Nanobody mutations at a helical surface of CpoB

The site on CpoB, a cell division coordinator from Enterobacteriaceae, posed a problem of mixed chemistry. Its helices exposed alanine, valine and methionine among lysines and aspartates, so a binder had to cover nonpolar surface while leaving nearby charges with water or a polar partner. Every structure and binding effect described here was computed, and none was measured.

Target sequence: MDSLRGQIQENQYQLNQIVERQKQILLQIDSLSSGGAAAQSTSGDQSGAAASTTPTADAGTANAGAPVKSGDANTDYNAAIALVQDKSRQDDAMVAFQNFIKNYPDSTYLPNANYWLGQLNYNKGKKDDAAYYFASVVKNYPKSPKAADAMFKVGVIMQDKGDTAKAKAVYQQVISKYPGTDGAKQAQKRLNAM

Starting nanobody, 121 residues: EVQLVESGGGVVQPGGSLRLSCAASGFIINDYNMSWVRQAPGKGPEWVSSINRGIDFTLYADSVKGRFTISRDNSKNTLYLQMNSLRPEDTALYYCARDRPGTSPGYYDVSSQGTLVTVSS

Folding the sequences together gives this model.
């Protein structure tokens, strides 16, 4: 028991390190894409910080209310990502991404927002909702860097539910649609072990 | 009353085509994952195809991939299965089913009675 328990704990530690590294890489890639898309233009908003007033004119968008709807997709996306990083704010992160998708239907961040909603729902045990959001990445954003991994996670959810036939079908689809990706390699590994 | 009513079965020659329909009443089919299932004579149920709730993300069993197409028309609350290049081994009772939400595999909480598809010369 003790040596087996020690091996299980070591494996869990190694998996947690890999998962955390993957999360940090995804957050860094998201930040780089966000920053590159919009950063330098926003510095022009400093006009007319007339000392006589009302900084509320510069925060004239301050009357827009909650941080979730600032009028700027980059700002609101980064705010939602910050909530993901806070383990006590995961429900708030979910609401922020739901509002993001509603407020910015043309944003280049939409694949990422749907992917995070999939992951947040998965972490809460809401498997059908998680599969919905992961499938949304695949269907609506098939060229996104997240699409292969999102489809793989649909297969994992189906396998976790014991739906072996559907899980196999999804894994085969990952391999055929996204060859050479990490998602396809993981899908093949799952198929080999079934 | 939650109900699924299918139609479109019949006798067809090998290589032929059929289109099955499954009309839902008492619920909105776009709110659920929906499946087609078949049962050949003397055999157990075999999953054929599924379509995701809210999204046209589709899945097929290997035995029908490339020949069958599942689709949904939300304005008619109807599920379809287009079956092309039919083979004698496709002969079965076909029924549509609403996937049960949750973790229990193979549970359909609503299913149709089934329509017979016979593929023979």
């Amino acid at each position: 028991m003790d040596s087996l328990r020690g091996q299980i704990q070591e494996n869990q530690y190694q998996l947690n390190q890999i998962v955390e590294r993957q999360k940090q890489i995804l957050l860094q890639i998201d930040s780089l894409s966000s920053g590159g898309a919009a950063a330098q233009s926003t510095s022009g908003d400093q006009s007319g910080a007339a000392a006589s007033t009302t900084p509320t004119a510069d925060a004239g968008t301050a009357n827009a209310g909650a941080p979730v709807k600032s009028g700027d997709a980059n700002t609101d996306y980064n705010a939602a990502i910050a909530l993901v990083q806070d383990k006590s704010r995961q429900d708030d992160a979910m609401v922020a991404f739901q509002n993001f998708i509603k407020n910015y239907p043309d944003s280049t961040y939409l694949p990422n927002a749907n992917y995070w909603l999939g992951q947040l729902n998965y972490n809460k045990g809401k498997k059908d909702d998680a599969a919905y959001y992961f499938a949304s990445v695949v269907k609506n954003y098939p060229k996104s860097p997240k699409a292969a991994d999102a489809m793989f996670k649909v297969g994992v959810i189906m396998q976790d539910k014991g739906d072996t036939a559907k899980a196999k079908a999804v894994y085969q689809q990952v391999i055929s649609k996204y060859p050479g990706t990490d998602g396809a390699k993981q899908a093949q590994k799952r198929l080999n072990a079934m | 009353e939650v109900q699924l009513v299918e139609s479109g079965g019949g006798v067809v020659q090998p290589g032929g085509s059929l289109r099955l329909s499954c009309a839902a009443s008492g619920f909105i089919i776009n709110d659920y994952n929906m499946s087609w299932v078949r049962q050949a004579p003397g055999k157990g149920p075999e999953w054929v195809s599924s379509i995701n709730r809210g999204i046209d993300f589709t899945l097929y069993a290997d035995s029908v991939k490339g020949r069958f197409t599942i689709s949904r028309d939300n304005s008619k609350n109807t599920l379809y299965l287009q079956m092309n290049s039919l083979r004698p081994e496709d002969t079965a009772l076909y029924y549509c089913a609403r996937d049960r939400p949750g973790t229990s595999p193979g549970y359909y909480d609503v299913s149709s009675q089934g329509t017979l598809v016979t593929v023979s010369s």

Numbering runs sequentially along each chain and follows no antibody scheme. In the starting model, binder Trp47, Ile55, Phe57 and Leu59 lay against the helices, while binder Arg53 and Asp99 formed salt bridges with target Asp129 and Lys166, respectively. Each variant was made from, and compared with, the best design so far, called the baseline.

L59R was predicted to impair binding severely. Binder Leu59 had rested against target Val170, and with arginine there the complex could not be modelled with confidence. A long, charged side chain probably suited this nonpolar contact poorly.

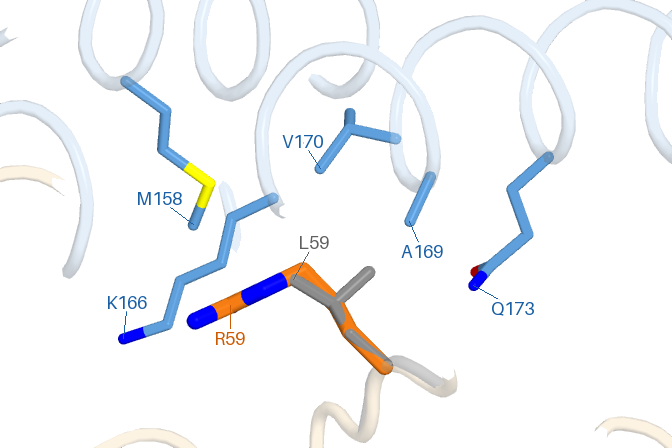
L59R is laid onto the earlier pose, with the old side chain gray, the new one orange, and target Met158, Lys166, Ala169, Val170 and Gln173 blue. Dashes in these pictures mark polar contacts in a single prediction; the text follows the consensus of the predictions, so the two can differ.

S104F scored far below the baseline. Binder Ser104 had only grazed target Lys161, and the variant had no reliable placement on the target. The ring may have disturbed the binder's loop, but the contacts offered no explanation.

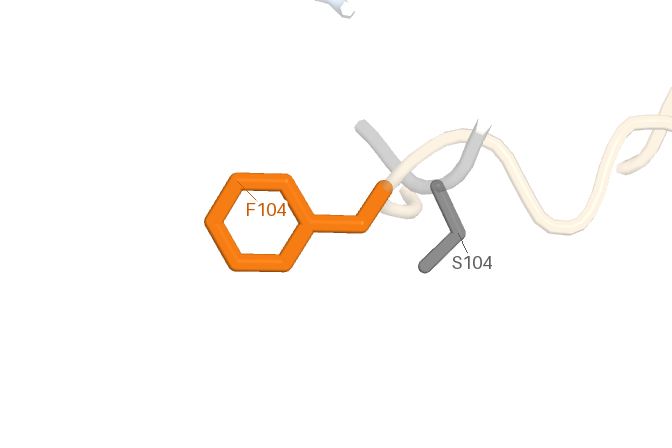
S104F is shown with no target residue near enough to draw.

T103D was predicted to improve binding greatly and became the baseline. Binder Thr103 had leaned on target Lys127. In a shifted pose, Asp103 lay against target Lys126 and Lys127 and hydrogen-bonded to the backbone of Lys127 and Asp128. Binder Arg53 gained a salt bridge to target Asp128, while binder Gly102 lost its backbone hydrogen bond to that residue. A carboxylate readily accepts hydrogen bonds from backbone amides, which may have helped, as may the repositioning.

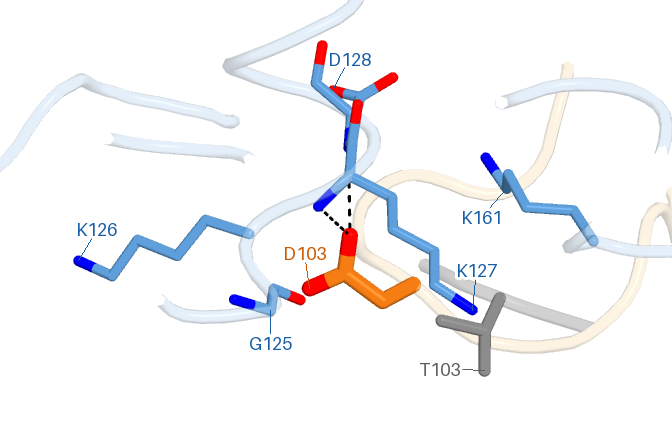
T103D is shown with the old binder laid onto the new pose, beside target Lys126, Lys127 and Asp128.

I55V was inferior by the score and was set aside. Binder Ile55 had contacted target Ala135, whereas valine met target Lys139 instead. Being one carbon shorter, it may have failed to reach the small nonpolar side chain.

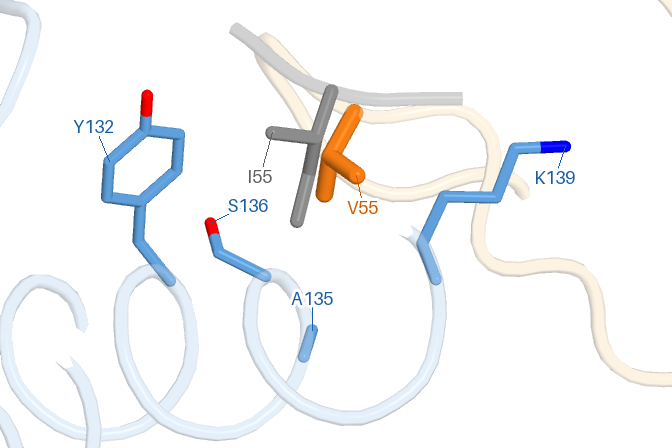
I55V is shown with target Tyr132, Ala135, Ser136 and Lys139.

G106S scored above the baseline and was kept. Binder Gly106 had made no lasting contact, but serine formed a backbone-to-backbone hydrogen bond with target Lys161 and rested against target Asp163. The pose moved, bringing binder Ile55 against target Tyr132. Serine is less flexible than glycine and may have steadied the backbone for that bond.

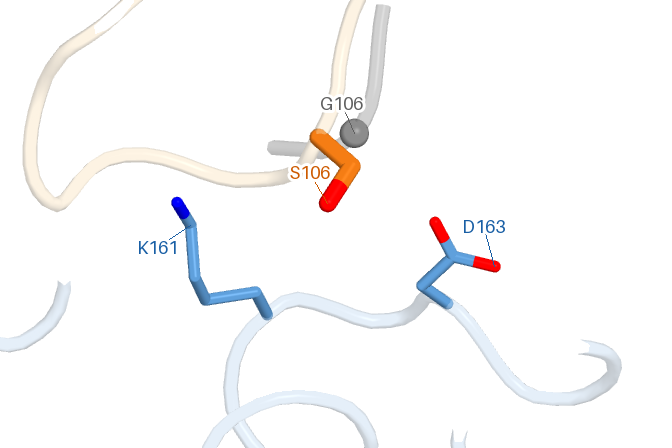
G106S is shown with target Lys161 and Asp163.

I55V, made on this new baseline, was predicted to bind worse, so isoleucine stayed. The binder residue exchanged contacts with target Tyr132 and Ala135 for one with Lys139, again suggesting that reach mattered here.

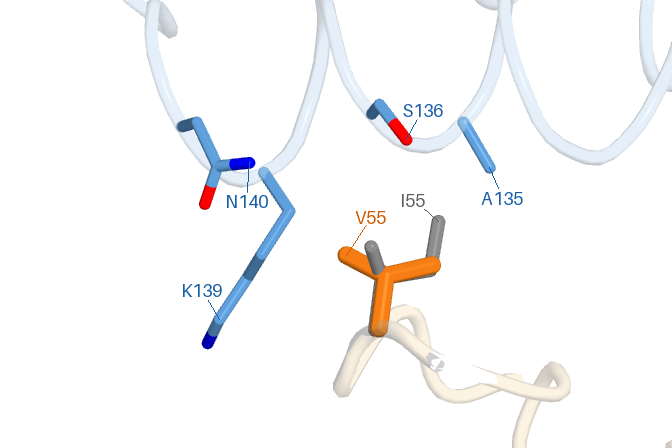
I55V is shown with the old binder laid onto the new pose, beside target Ala135, Ser136, Lys139 and Asn140.

R100K scored about level with the baseline and was not adopted. Either side chain at binder position 100 only brushed target Asp128, so the swap preserved both the positive charge and the marginal contact.

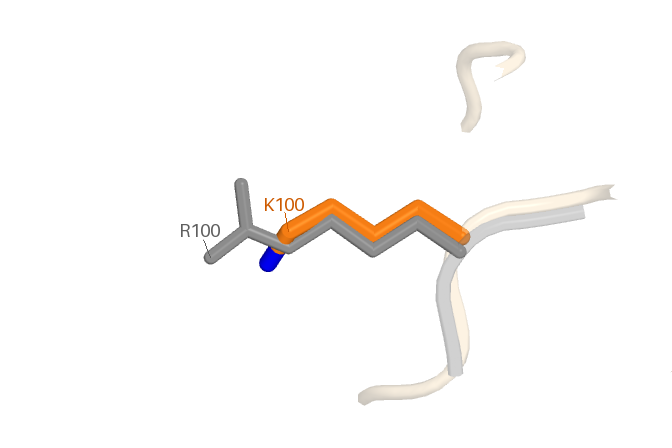
R100K is shown with no target residue within drawing range.

S104G left predicted binding essentially unchanged, and the baseline stood. Binder Gly104 skimmed target Lys161 just as serine had, suggesting that the hydroxyl contributed little.

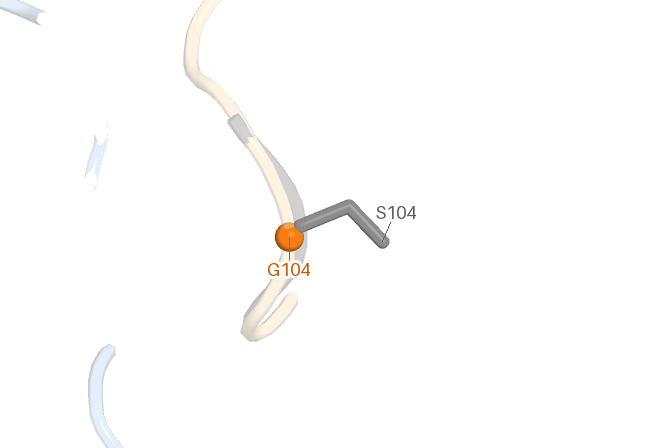
S104G is shown with no target residue close enough to include.

D103S also scored about the same as the baseline, which kept its aspartate. Binder Ser103 gave up the packing against target Lys126 and Lys127 and the bonds to the target backbone, making only glancing contact with Asp128 and Lys161. Hydrogen bonds from binder Ser35 to target Lys166 and from binder Gly102 to target Lys161 disappeared too, while binder Ser106 traded packing for a hydrogen bond with target Asp163. That new bond may have compensated in part. A negative charge at position 103 thus appeared dispensable, and some of the earlier gain may have come from removing the branched threonine.

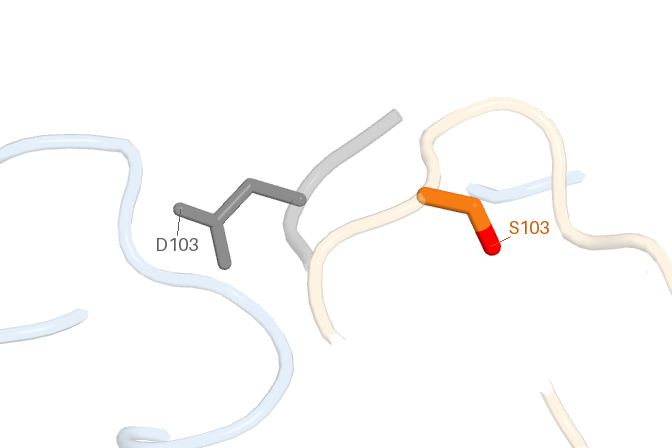
D103S is shown with the old binder laid onto the new pose and no target residue near enough to draw.

S50A+P101H+S104R+Y108V was predicted to bind far worse and was dropped. Binder Ala50 and His101 made fuller contact with target Lys166 and Asp128, respectively. Binder Arg104 still only grazed target Lys161, and Val108 lost tyrosine's faint contact with target Lys166. Elsewhere, binder Ile55 gained target Ser136 and Lys139, and binder Ser106 came away from target Asp163. Bulk at position 104 was a plausible cause, given S104F, but the blame could not be assigned to one mutation.

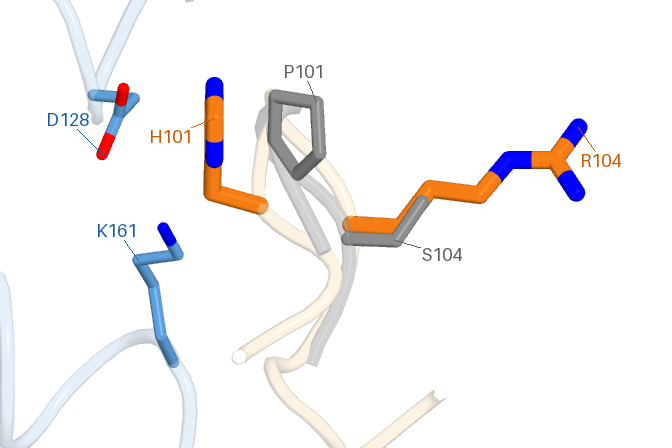
P101H and S104R are shown with target Asp128 and Lys161.

F57L scored below the baseline, so phenylalanine remained. The binder's ring had spanned target Ala135, Val138 and Met151, while leucine reached only Ala135. A new backbone hydrogen bond from binder Thr58 to target Gln173 apparently did not make up for the reduced nonpolar coverage.

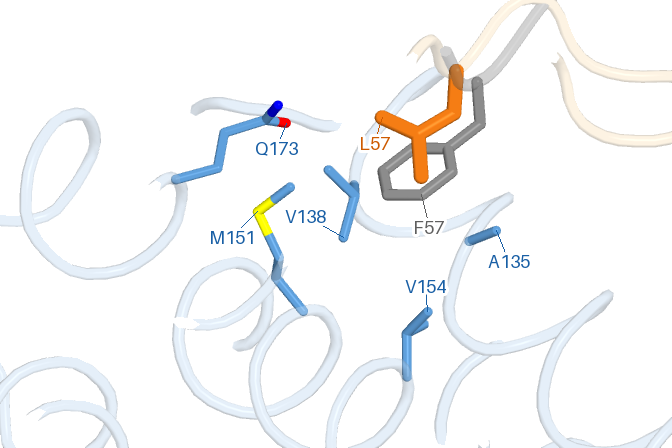
F57L is shown with target Ala135, Val138, Met151, Val154 and Gln173.

S106P was predicted to impair binding and was not kept. Binder Pro106 lay against target Lys161, Gly162 and Asp163 but lost the backbone hydrogen bond to Lys161, and binder Phe57 parted from target Met151. Proline has no amide hydrogen to donate and restricts backbone shape, and either could have accounted for the result.

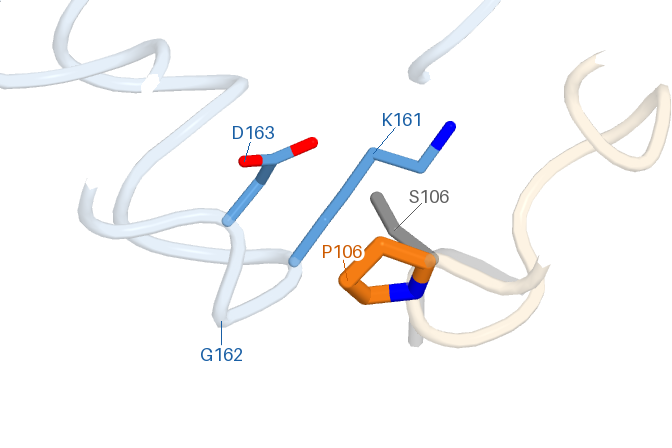
S106P is shown with target Lys161, Gly162 and Asp163.

R100G+D103T+S106R+Y107L was far inferior by the score and was discarded. In an altered pose, binder Thr103 had no stable contact, and binder Arg106 left target Lys161 and Asp163 to lie against Glu10 and Tyr13, forming a salt bridge with Glu10. Binder Gly100 brushed target Lys161, and binder Leu107 met target Asp163. Binder Ser50 gained a hydrogen bond to target Lys166, while binder Gly102 lost its bond to target Lys161. Losing several of the loop's anchors together probably outweighed the new contacts, though the mutations' separate effects were unresolved.

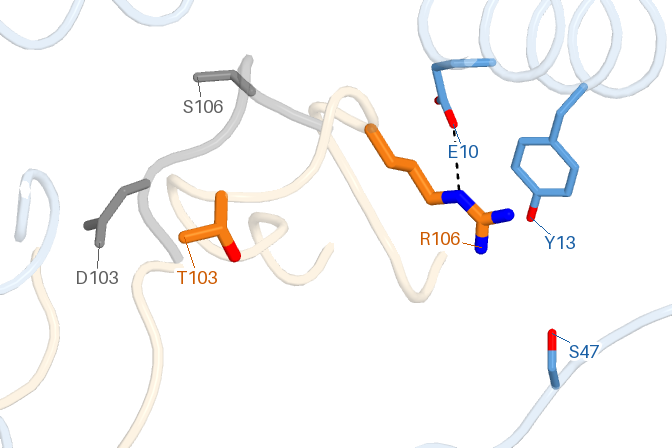
D103T and S106R are shown with the old binder laid onto the new pose, beside target Glu10, Tyr13 and Ser47.

R53S was predicted to bind much worse, and arginine was retained. Binder Arg53 had paired with target Asp129 and lain against Tyr132, whereas serine scarcely reached the tyrosine. The pose changed, and binder Asp103 lost its packing against target Lys127. Arginine's length and positive charge both seemed useful here.

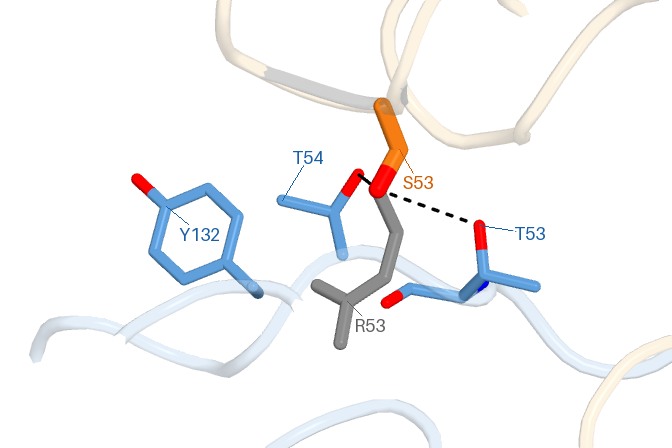
R53S is shown with the old binder laid onto the new pose, beside target Thr53, Thr54 and Tyr132.

N52F+I55V+S104G+Y107G was superior by the score and became the baseline. Binder Asn52 had hardly met target Ala135, but phenylalanine covered Ala131, Ala135 and Val154. Binder Val55 kept target Tyr132 and exchanged Ala135 for Lys139. Binder Gly104 stayed marginal, and position 107 still had no steady partner. Binder Ser35 lost its hydrogen bond to target Lys166, and binder Asp103 its packing against target Lys127. The new ring may have taken over Ala135 and made valine tolerable, but N52F was never tested alone, so the gain belonged to the set.

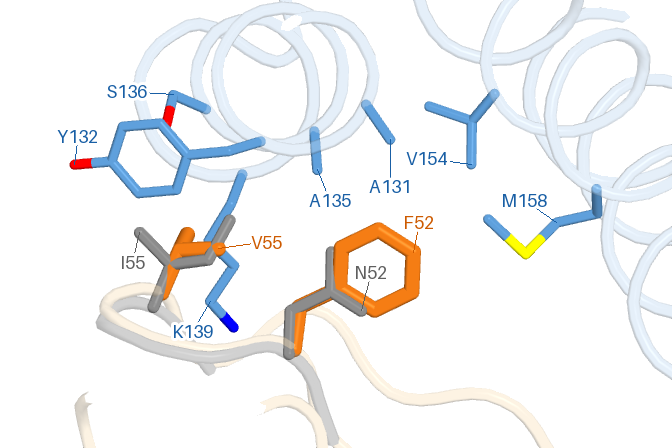
I55V and N52F are shown with target Ala131, Tyr132, Ala135, Lys139 and Val154.

S106F made no clear difference to predicted binding and was not carried forward. Despite a shift in pose, binder Phe106 kept the backbone hydrogen bond with target Lys161 and rested against Gly162 and Asp163. Binder Ser50 gained contact with target Lys166, while binder Asp99 came near the like charge of target Asp163. The backbone bond seemed to matter more than side-chain size.

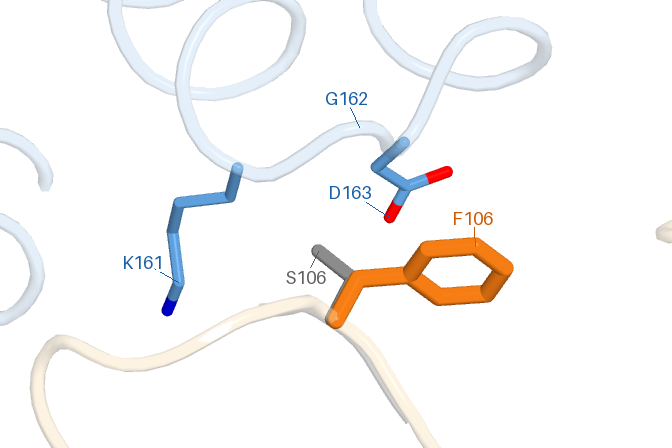
S106F is shown with target Lys161, Gly162 and Asp163.

The best design overall carried N52F+I55V+T103D+S104G+G106S+Y107G. It was predicted to bind far better than the starting nanobody, and its interface was modelled with confidence.

Final sequence: EVQLVESGGGVVQPGGSLRLSCAASGFIINDYNMSWVRQAPGKGPEWVSSIFRGVDFTLYADSVKGRFTISRDNSKNTLYLQMNSLRPEDTALYYCARDRPGDGPSGYDVSSQGTLVTVSS

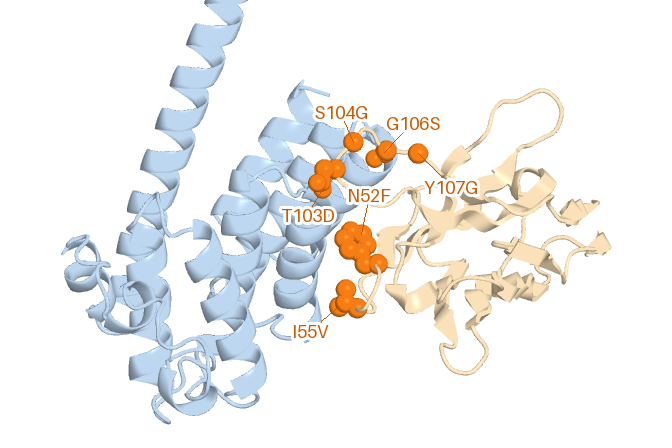
The whole final complex is shown with the target pale blue, the binder pale orange and the side chains that differ from the start as orange spheres.

Taken together, the predictions favored broad nonpolar coverage of the helices, with binder Phe57 over target Ala135, Val138 and Met151, binder Leu59 on target Val170, and probably binder Phe52 over target Ala131, Ala135 and Val154. Beside this patch they favored a long, positive side chain at binder position 53, facing target Asp128 and Asp129. Binder Trp47 and Asp99 contacted target Lys166 in both the starting and final models but were never varied. In the binder's long loop, aspartate or serine suited position 103, serine or glycine suited 104, and serine or phenylalanine at 106 preserved the backbone bond to target Lys161. The predictions disfavored arginine at binder position 59, smaller side chains at 53 and 57, threonine at 103, bulk at 104, proline at 106, and valine at 55 as a lone mutation.